Q: The target is a contact-dependent growth inhibition system immunity protein from Burkholderiales, with this sequence: MLDFWGGSVMGVHRILRCLFSACLNQDFDLIFGTADDAIRAFFDHGSRDEVLAAIEEIRAIVNMNLQESEAQKLILEDLGSCYYYPADWPSAALWLNHVVGLLGG

The starting nanobody, numbered sequentially along its chain, is: QVQLVQSGGGLVQAGGSLRLSCAASVRISSLFLVGWYRQAPGKQRELVADILGRGKINYADSGKGRFTISRDNAKNTVYLQMNRLKPEDTAVYYCHALILLSDDPDAWGQGTQVTVSS

The two are predicted to dock like this:
């Protein structure tokens, strides 16, 4: 059974939800300047364990090979990103791999 | 549901000092960042100073050398000490915090007016 949110109702992508909803919140441009700088702030000041977990969660999402509409709903609704990546990136996978790079992965 | 309650604003003559306070409903040590912004009439809200969770402090150029941000973990309070105030510091000042692992991670205080007369 396909579940856009990673197959489990409870706790799936917990660290990534934290990262996106907090650092890419509705005021991220005021607080950090850009989405990339918000991610860099998490890399610089988050715990090493949280950063590594975020990378693993991102890679798991990319490996699900979601259809683009499914990925958008996951990222923008369920994970709570206020950064609208489709305006700047042709796919969730390309943007998410970019985010992994910013996190040192 | 992080609540930030501000105090300490008001009217002061140029050259004077004010200390703004921001009391949080959660432990200050659990915040990813906490800081102060200001908004003057007709201008966009802008950063004044912040403290990231591991202690790095950033100051905007406009207040650097005159303003000091600090926190008191025992009182769950963040402070902005503003010295040598100028009329151009007149603005509404807002406390802001981010907390990870929260349903409502982005919190703003109610705002406090600071007015610096010449």
């Amino acid at each position: 059974m396909l579940d856009f949110w990673g197959g489990s109702v409870m706790g799936v992508h917990r660290i990534l939800r934290c990262l996106f909803s907090a650092c890419l919140n509705q005021d991220f441009d005021l607080i950090f300047g850009t989405a990339d700088d918000a991610i860099r702030a998490f890399f610089d000041h988050g715990s090493r364990d949280e950063v590594l977990a975020a990378i693993e969660e991102i890679r798991a999402i990319v490996n699900m090979n979601l259809q683009e509409s499914e990925a958008q709903k996951l990222i923008l609704e369920d994970l709570g990103s206020c950064y609208y990546y489709p305006a700047d990136w042709p796919s969730a996978a390309l943007w998410l791999n970019h985010v992994v790079g910013l996190l040192g992965g | 549901q992080v609540q930030l309650v501000q105090s300490g604003g008001g009217l002061v003559q140029a050259g004077g000092s004010l200390r703004l306070s921001c009391a949080a409903s959660v432990r200050i040590s659990s915040l990813f960042l906490v800081g102060w912004y200001r908004q003057a009439p007709g201008k966009q809200r802008e950063l004044v100073a912040d403290i990231l969770g591991r202690g790095k402090i950033n100051y905007a150029d406009s207040g650097k050398g005159r303003f000091t941000i600090s926190r008191d973990n025992a009182k769950n309070t963040v402070y902005l000490q503003m010295n040598r105030l100028k009329p151009e510091d007149t603005a509404v000042y807002y406390c802001h915090a981010l907390i990870l692992l929260s349903d409502d991670p982005d919190a703003w205080g109610q705002g406090t007016q600071v007015t610096v007369s010449s």

A: Every structure and binding outcome here comes from computation, with nothing measured.

Q: The first candidate is R54Y. What does the binder's Arg54 do, and how does tyrosine compare?

A: Arg54, in CDR2, hydrogen-bonds to the backbone of the target's His45 and Gly46 and rests against His45. The candidate is a poorer predicted binder than the start, with no reliable placement on the target. Tyrosine probably cannot reproduce arginine's flexible reach to that backbone.

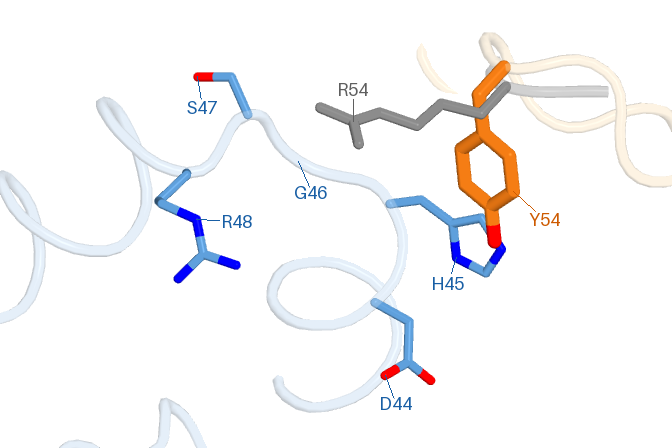
R54Y is overlaid on the earlier pose near target His45 and Gly46, with the old side chain gray, the new one orange and target residues blue. The close-ups each come from a single predicted structure, whose polar contacts are dashed; the text follows the consensus of the predictions, so the two can differ.

Q: What about R54I, at the same backbone-binding position?

A: This too is a poorer predicted binder, and its pose is uncertain. Isoleucine's side chain cannot donate hydrogen bonds, so the two replacements together suggest that a long donor suits this spot.

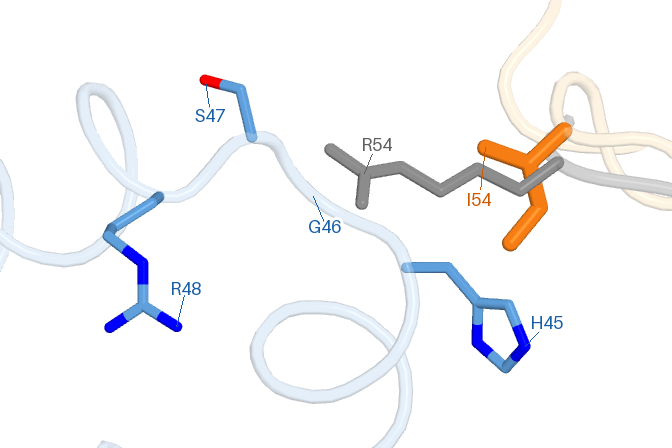
R54I is overlaid on the earlier pose beside target His45, Gly46, Ser47 and Arg48.

Q: How does L100F+D106N fare, both in CDR3?

A: Leu100 contacts the target's Phe42, while Asp106 lies against target Asn25, close to the like charge of Asp27. The pair gives a poorer predicted binder, so the start remains the best design so far. Without a dependable pose, neither substitution can be singled out.

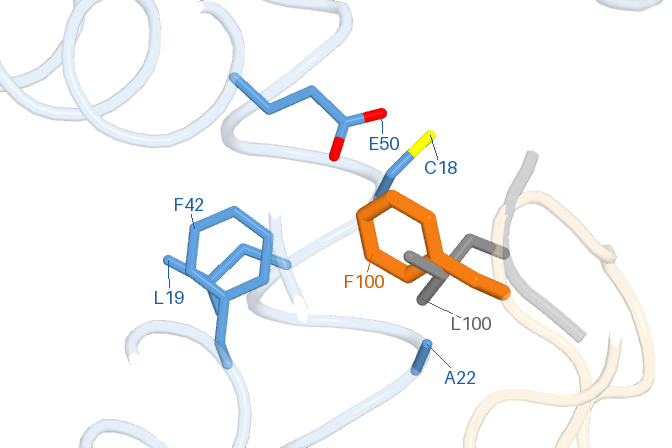
L100F is shown with target Cys18, Leu19, Ala22, Phe42 and Glu50.

Q: And H96M, also in CDR3?

A: His96 sits against the target's Ile31. As a predicted binder the candidate is about level with the start, and it is not kept. Methionine holds the same contact, while binder Pro105 gains target Ser21 and binder Asp106 loses Asn25. Packing against Ile31 apparently does not require histidine.

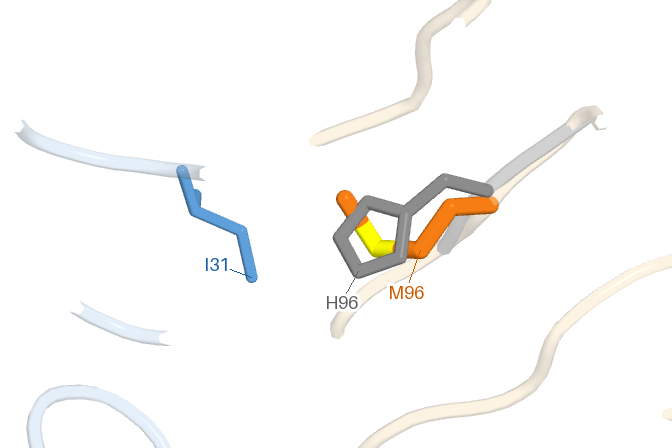
H96M is shown next to target Ile31.

Q: What happens with L52I+D106N?

A: Leu52, in CDR2, leans on the target's His45, and Asp106 is the acid beside target Asn25 and Asp27. The result is a far better predicted binder and becomes the best design so far.

Ile52 still meets His45. Asn106 stays against Asn25 and now hydrogen-bonds to it and to Asp27. Some packing is lost: binder Phe32 leaves target Cys23 and Phe42, and binder Arg54 no longer rests on His45. Trading charge repulsion for hydrogen bonds is a plausible explanation, but D106N also appeared in a poorer pair, and neither substitution is tested alone.

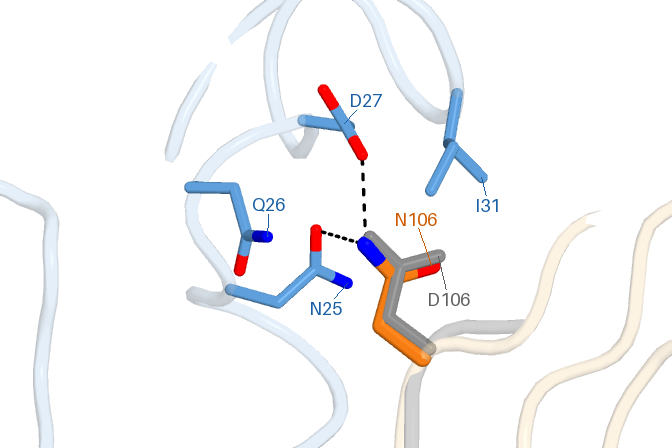
D106N is shown with target Asn25, Gln26, Asp27 and Ile31.

Q: On that design, what does F32D+L33M do in CDR1?

A: The binder's Phe32 touches target His45, and its Leu33 touches the target's own Phe32. Replacing both makes a far poorer predicted binder, with no trustworthy pose. Putting a charge where an aromatic ring packed may be costly, though the methionine could also contribute.

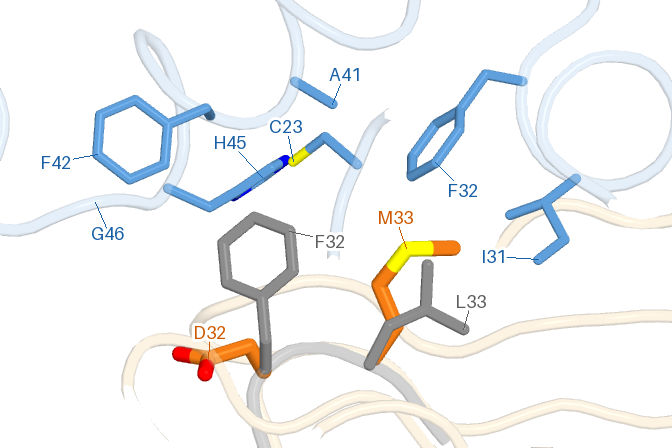
F32D+L33M is shown near target Cys23, Phe32, Phe42 and His45.

Q: How about G53T+P105F?

A: Gly53 in CDR2 only grazes the target's His45, and Pro105 in CDR3 rests on target Ala22. This candidate is a far poorer predicted binder than the best design so far.

It does add contacts: Thr53 meets His45, Phe105 spreads over Ser21, Ala22 and Asn25, and binder Asp103 forms a salt bridge with target Arg17. However, binder Asn106 loses its hydrogen bond to Asn25. Glycine and proline both shape loops, so replacing them may cost more than the extra packing returns.

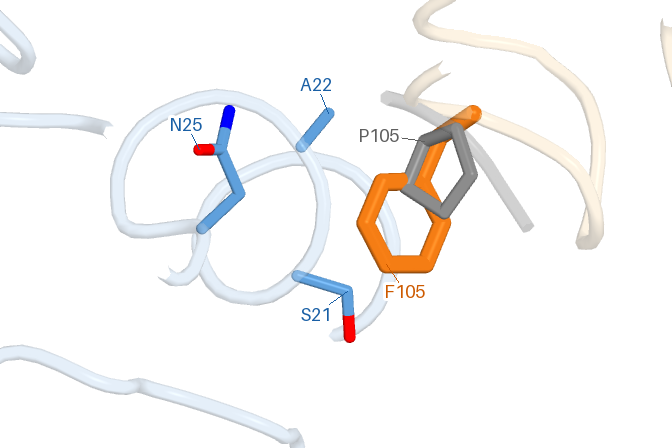
P105F is shown with target Ser21, Ala22 and Asn25.

Q: What comes of S102G?

A: Ser102, in CDR3, has no persistent contact with the target. With glycine there, the design is a better predicted binder, and the substitution is carried forward. Gly102 makes no lasting contact either, so the contacts do not explain the gain. Glycine may let the loop turn more comfortably.

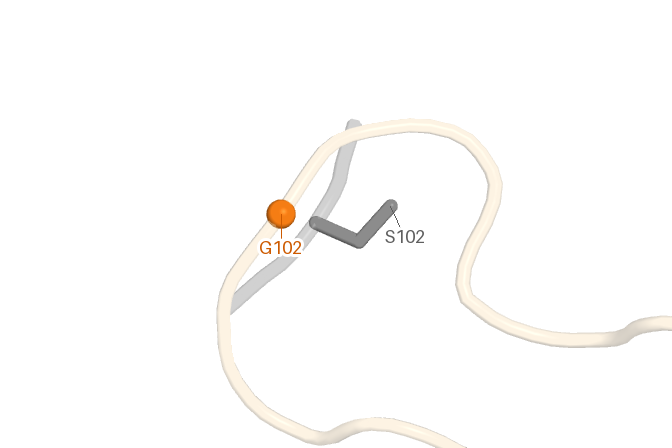
S102G is shown with no target residue close enough to draw.

Q: What does F32L do to the binder now?

A: In the best design so far, the binder's Phe32 lies against target Phe42 and His45. Leucine yields a far poorer predicted binder, which cannot be placed with confidence. Since leucine is also hydrophobic, the ring's size or flat shape probably matters.

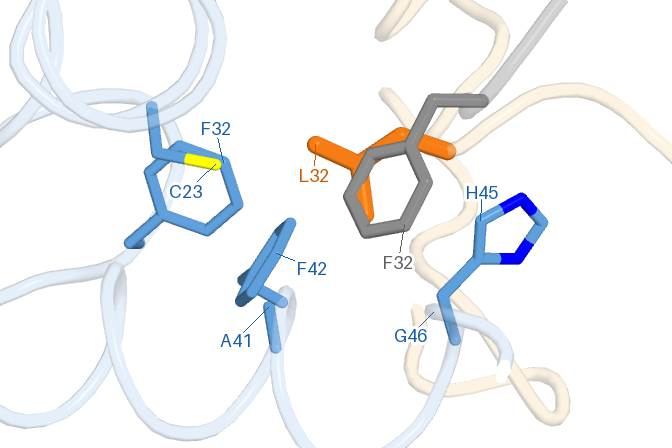
F32L is shown near target Cys23, Ala41, Phe42 and His45.

Q: And I99V+D103I, in CDR3?

A: Ile99 just brushes the target's Ala22, and Asp103 has no regular partner on the target. Together the substitutions produce a far poorer predicted binder. Val99 brushes Ala22 as before and Ile103 finds no steady partner, leaving the drop unexplained by contacts. An exposed hydrophobic side chain at 103 might disturb the loop.

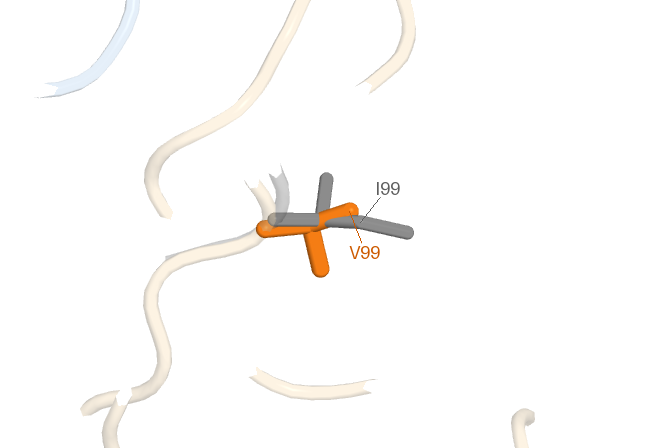
I99V is shown with no target residue within drawing range.

Q: How does F32Y+N106V compare?

A: The binder's Phe32 contacts target Phe42 and His45, and Asn106 hydrogen-bonds to target Asn25 and Asp27. The candidate is a far poorer predicted binder, with an unresolved pose. Valine's side chain cannot make those hydrogen bonds, and tyrosine adds a hydroxyl that may not fit. Either could be responsible.

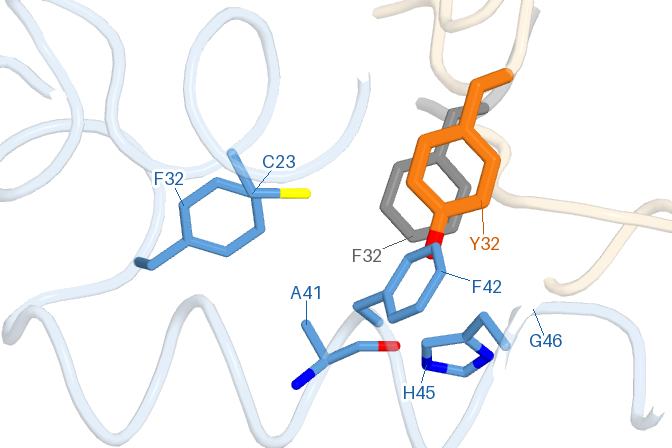
F32Y is shown near target Cys23, Phe32, Phe42 and His45.

Q: What about I99D+L100F?

A: Ile99 is at the edge of the interface by target Ala22, and Leu100 touches target Phe42. This is a better predicted binder, and both substitutions join the best design so far.

Asp99 has no stable target contact, and binder Leu98 loses its touch on Ala22. Phe100, though, reaches Cys18, Leu19, Phe42 and Glu50. The larger ring seems to fill a mostly hydrophobic pocket between target helices. L100F was part of a poorer pair earlier, so its value may depend on Asp99 or the other accumulated changes.

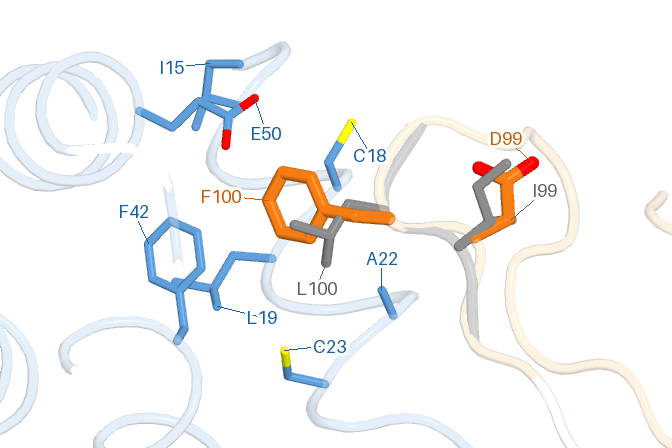
I99D+L100F is shown with target residues including Cys18, Leu19, Phe42 and Glu50.

Q: What if that position then takes F100D?

A: Starting from the ring that lies among target Cys18, Leu19, Phe42 and Glu50, the change gives a far poorer predicted binder. Asp100 retains only Cys18. The binder's Phe32 picks up target Cys23, Phe32 and Ala41, but binder Lys56, Pro105 and Asn106 lose their packing on His45, Ser21 and Asn25, respectively. A short acid likely leaves the pocket underfilled and is repelled by Glu50.

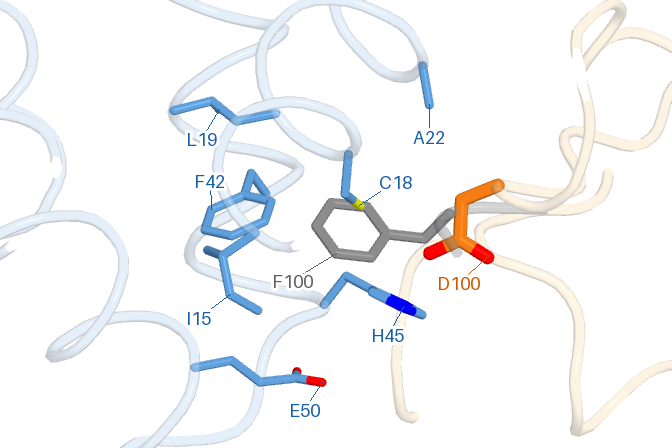
F100D is shown with target residues including Cys18, Leu19, Phe42 and Glu50.

Q: How does F32L fare with Asp99 and Phe100 in place?

A: Here the binder's Phe32 rests on target His45. Once again the leucine version is a far poorer predicted binder. Leu32 keeps the His45 contact, and binder Pro105 slips off target Ser21. Those small shifts hardly account for the drop, but the same result in two backgrounds suggests the ring supports the local fit or CDR1's shape.

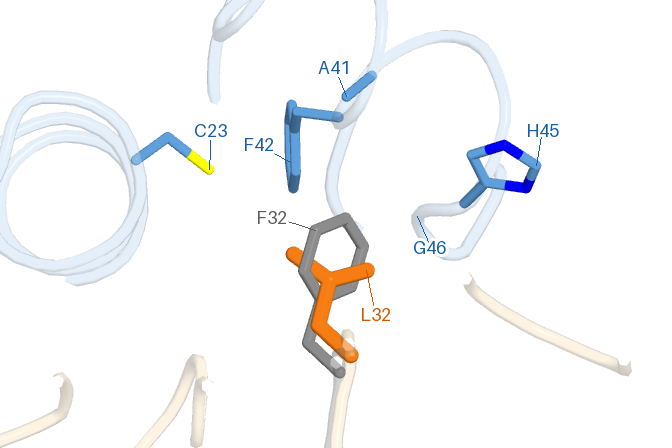
F32L is shown with target Cys23, Ala41, Phe42, His45 and Gly46.

Q: What is the effect of K56R+L98N?

A: Lys56 in CDR2 lies along the target's His45, and Leu98 in CDR3 contacts the target's Phe32. A far poorer predicted binder results.

Arg56 stays on His45, while Asn98 gives up target Phe32 and hydrogen-bonds to the backbone of Ala22. The binder's Phe32 gains target Phe32 and its Phe100 gains Ala22, but Pro105 loses Ser21. A polar residue on a hydrophobic patch is the likelier cause, although arginine cannot be excluded.

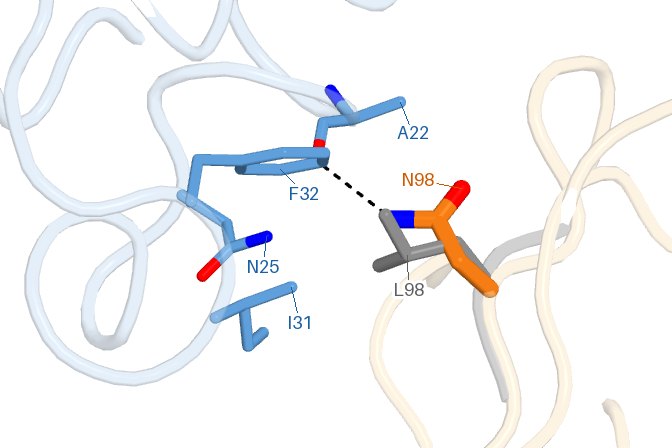
L98N is shown with target Ala22, Asn25, Ile31 and Phe32.

Q: And H96Y+L98G?

A: The binder's His96 and Leu98 cover the target's neighboring Ile31 and Phe32. This candidate is also a far poorer predicted binder, and no convincing pose emerges. Glycine removes the side chain that met Phe32, and tyrosine may crowd Ile31, but their effects cannot be separated.

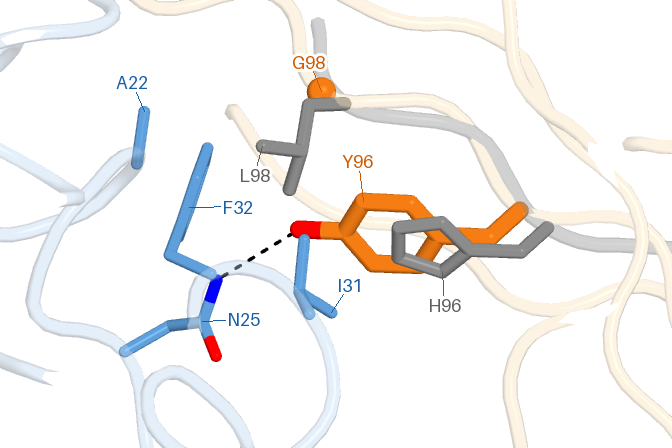
H96Y+L98G is shown with target Ala22, Asn25, Ile31 and Phe32.

Q: Which design is best overall?

A: The one carrying L52I+I99D+L100F+S102G+D106N. It is a far better predicted binder than the start, with a confidently modelled interface. Its sequence is: QVQLVQSGGGLVQAGGSLRLSCAASVRISSLFLVGWYRQAPGKQRELVADIIGRGKINYADSGKGRFTISRDNAKNTVYLQMNRLKPEDTAVYYCHALDFLGDDPNAWGQGTQVTVSS

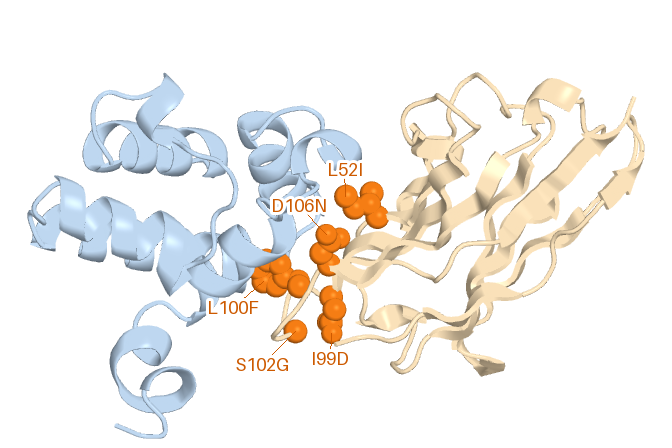
The final complex is shown with the target pale blue, the binder pale orange and side chains that differ from the start as orange spheres.

Q: What does this target want from a binder?

A: The predictions favor hydrophobic packing on its helices and neutral hydrogen-bonding groups at its Asn25 to Asp27 loop. Binder Phe100 fills the pocket by Cys18, Leu19 and Phe42. Leu33 and Leu98 cover the target's Phe32, His96 meets Ile31, where methionine does about as well, and framework Tyr37, Arg45 and Trp108 lie against Leu30. Binder Phe32, Ile52 and Lys56 gather around target His45, with phenylalanine clearly preferred to leucine at 32.

At the polar loop, binder Asn106 hydrogen-bonds to Asn25, Gln26 and Asp27, and Trp108 also bonds to Asp27. The predictions favor glycine at binder position 102 despite its lack of contacts. Arginine at 54 outperforms both replacements in the starting design, though it is not among the final contacts.

They disfavor an acid at 100 and, less certainly because the changes came in pairs, an acid at 106, a polar or absent side chain at 98, and added bulk at 53 and 105. Extra contacts alone do not make a better predicted binder.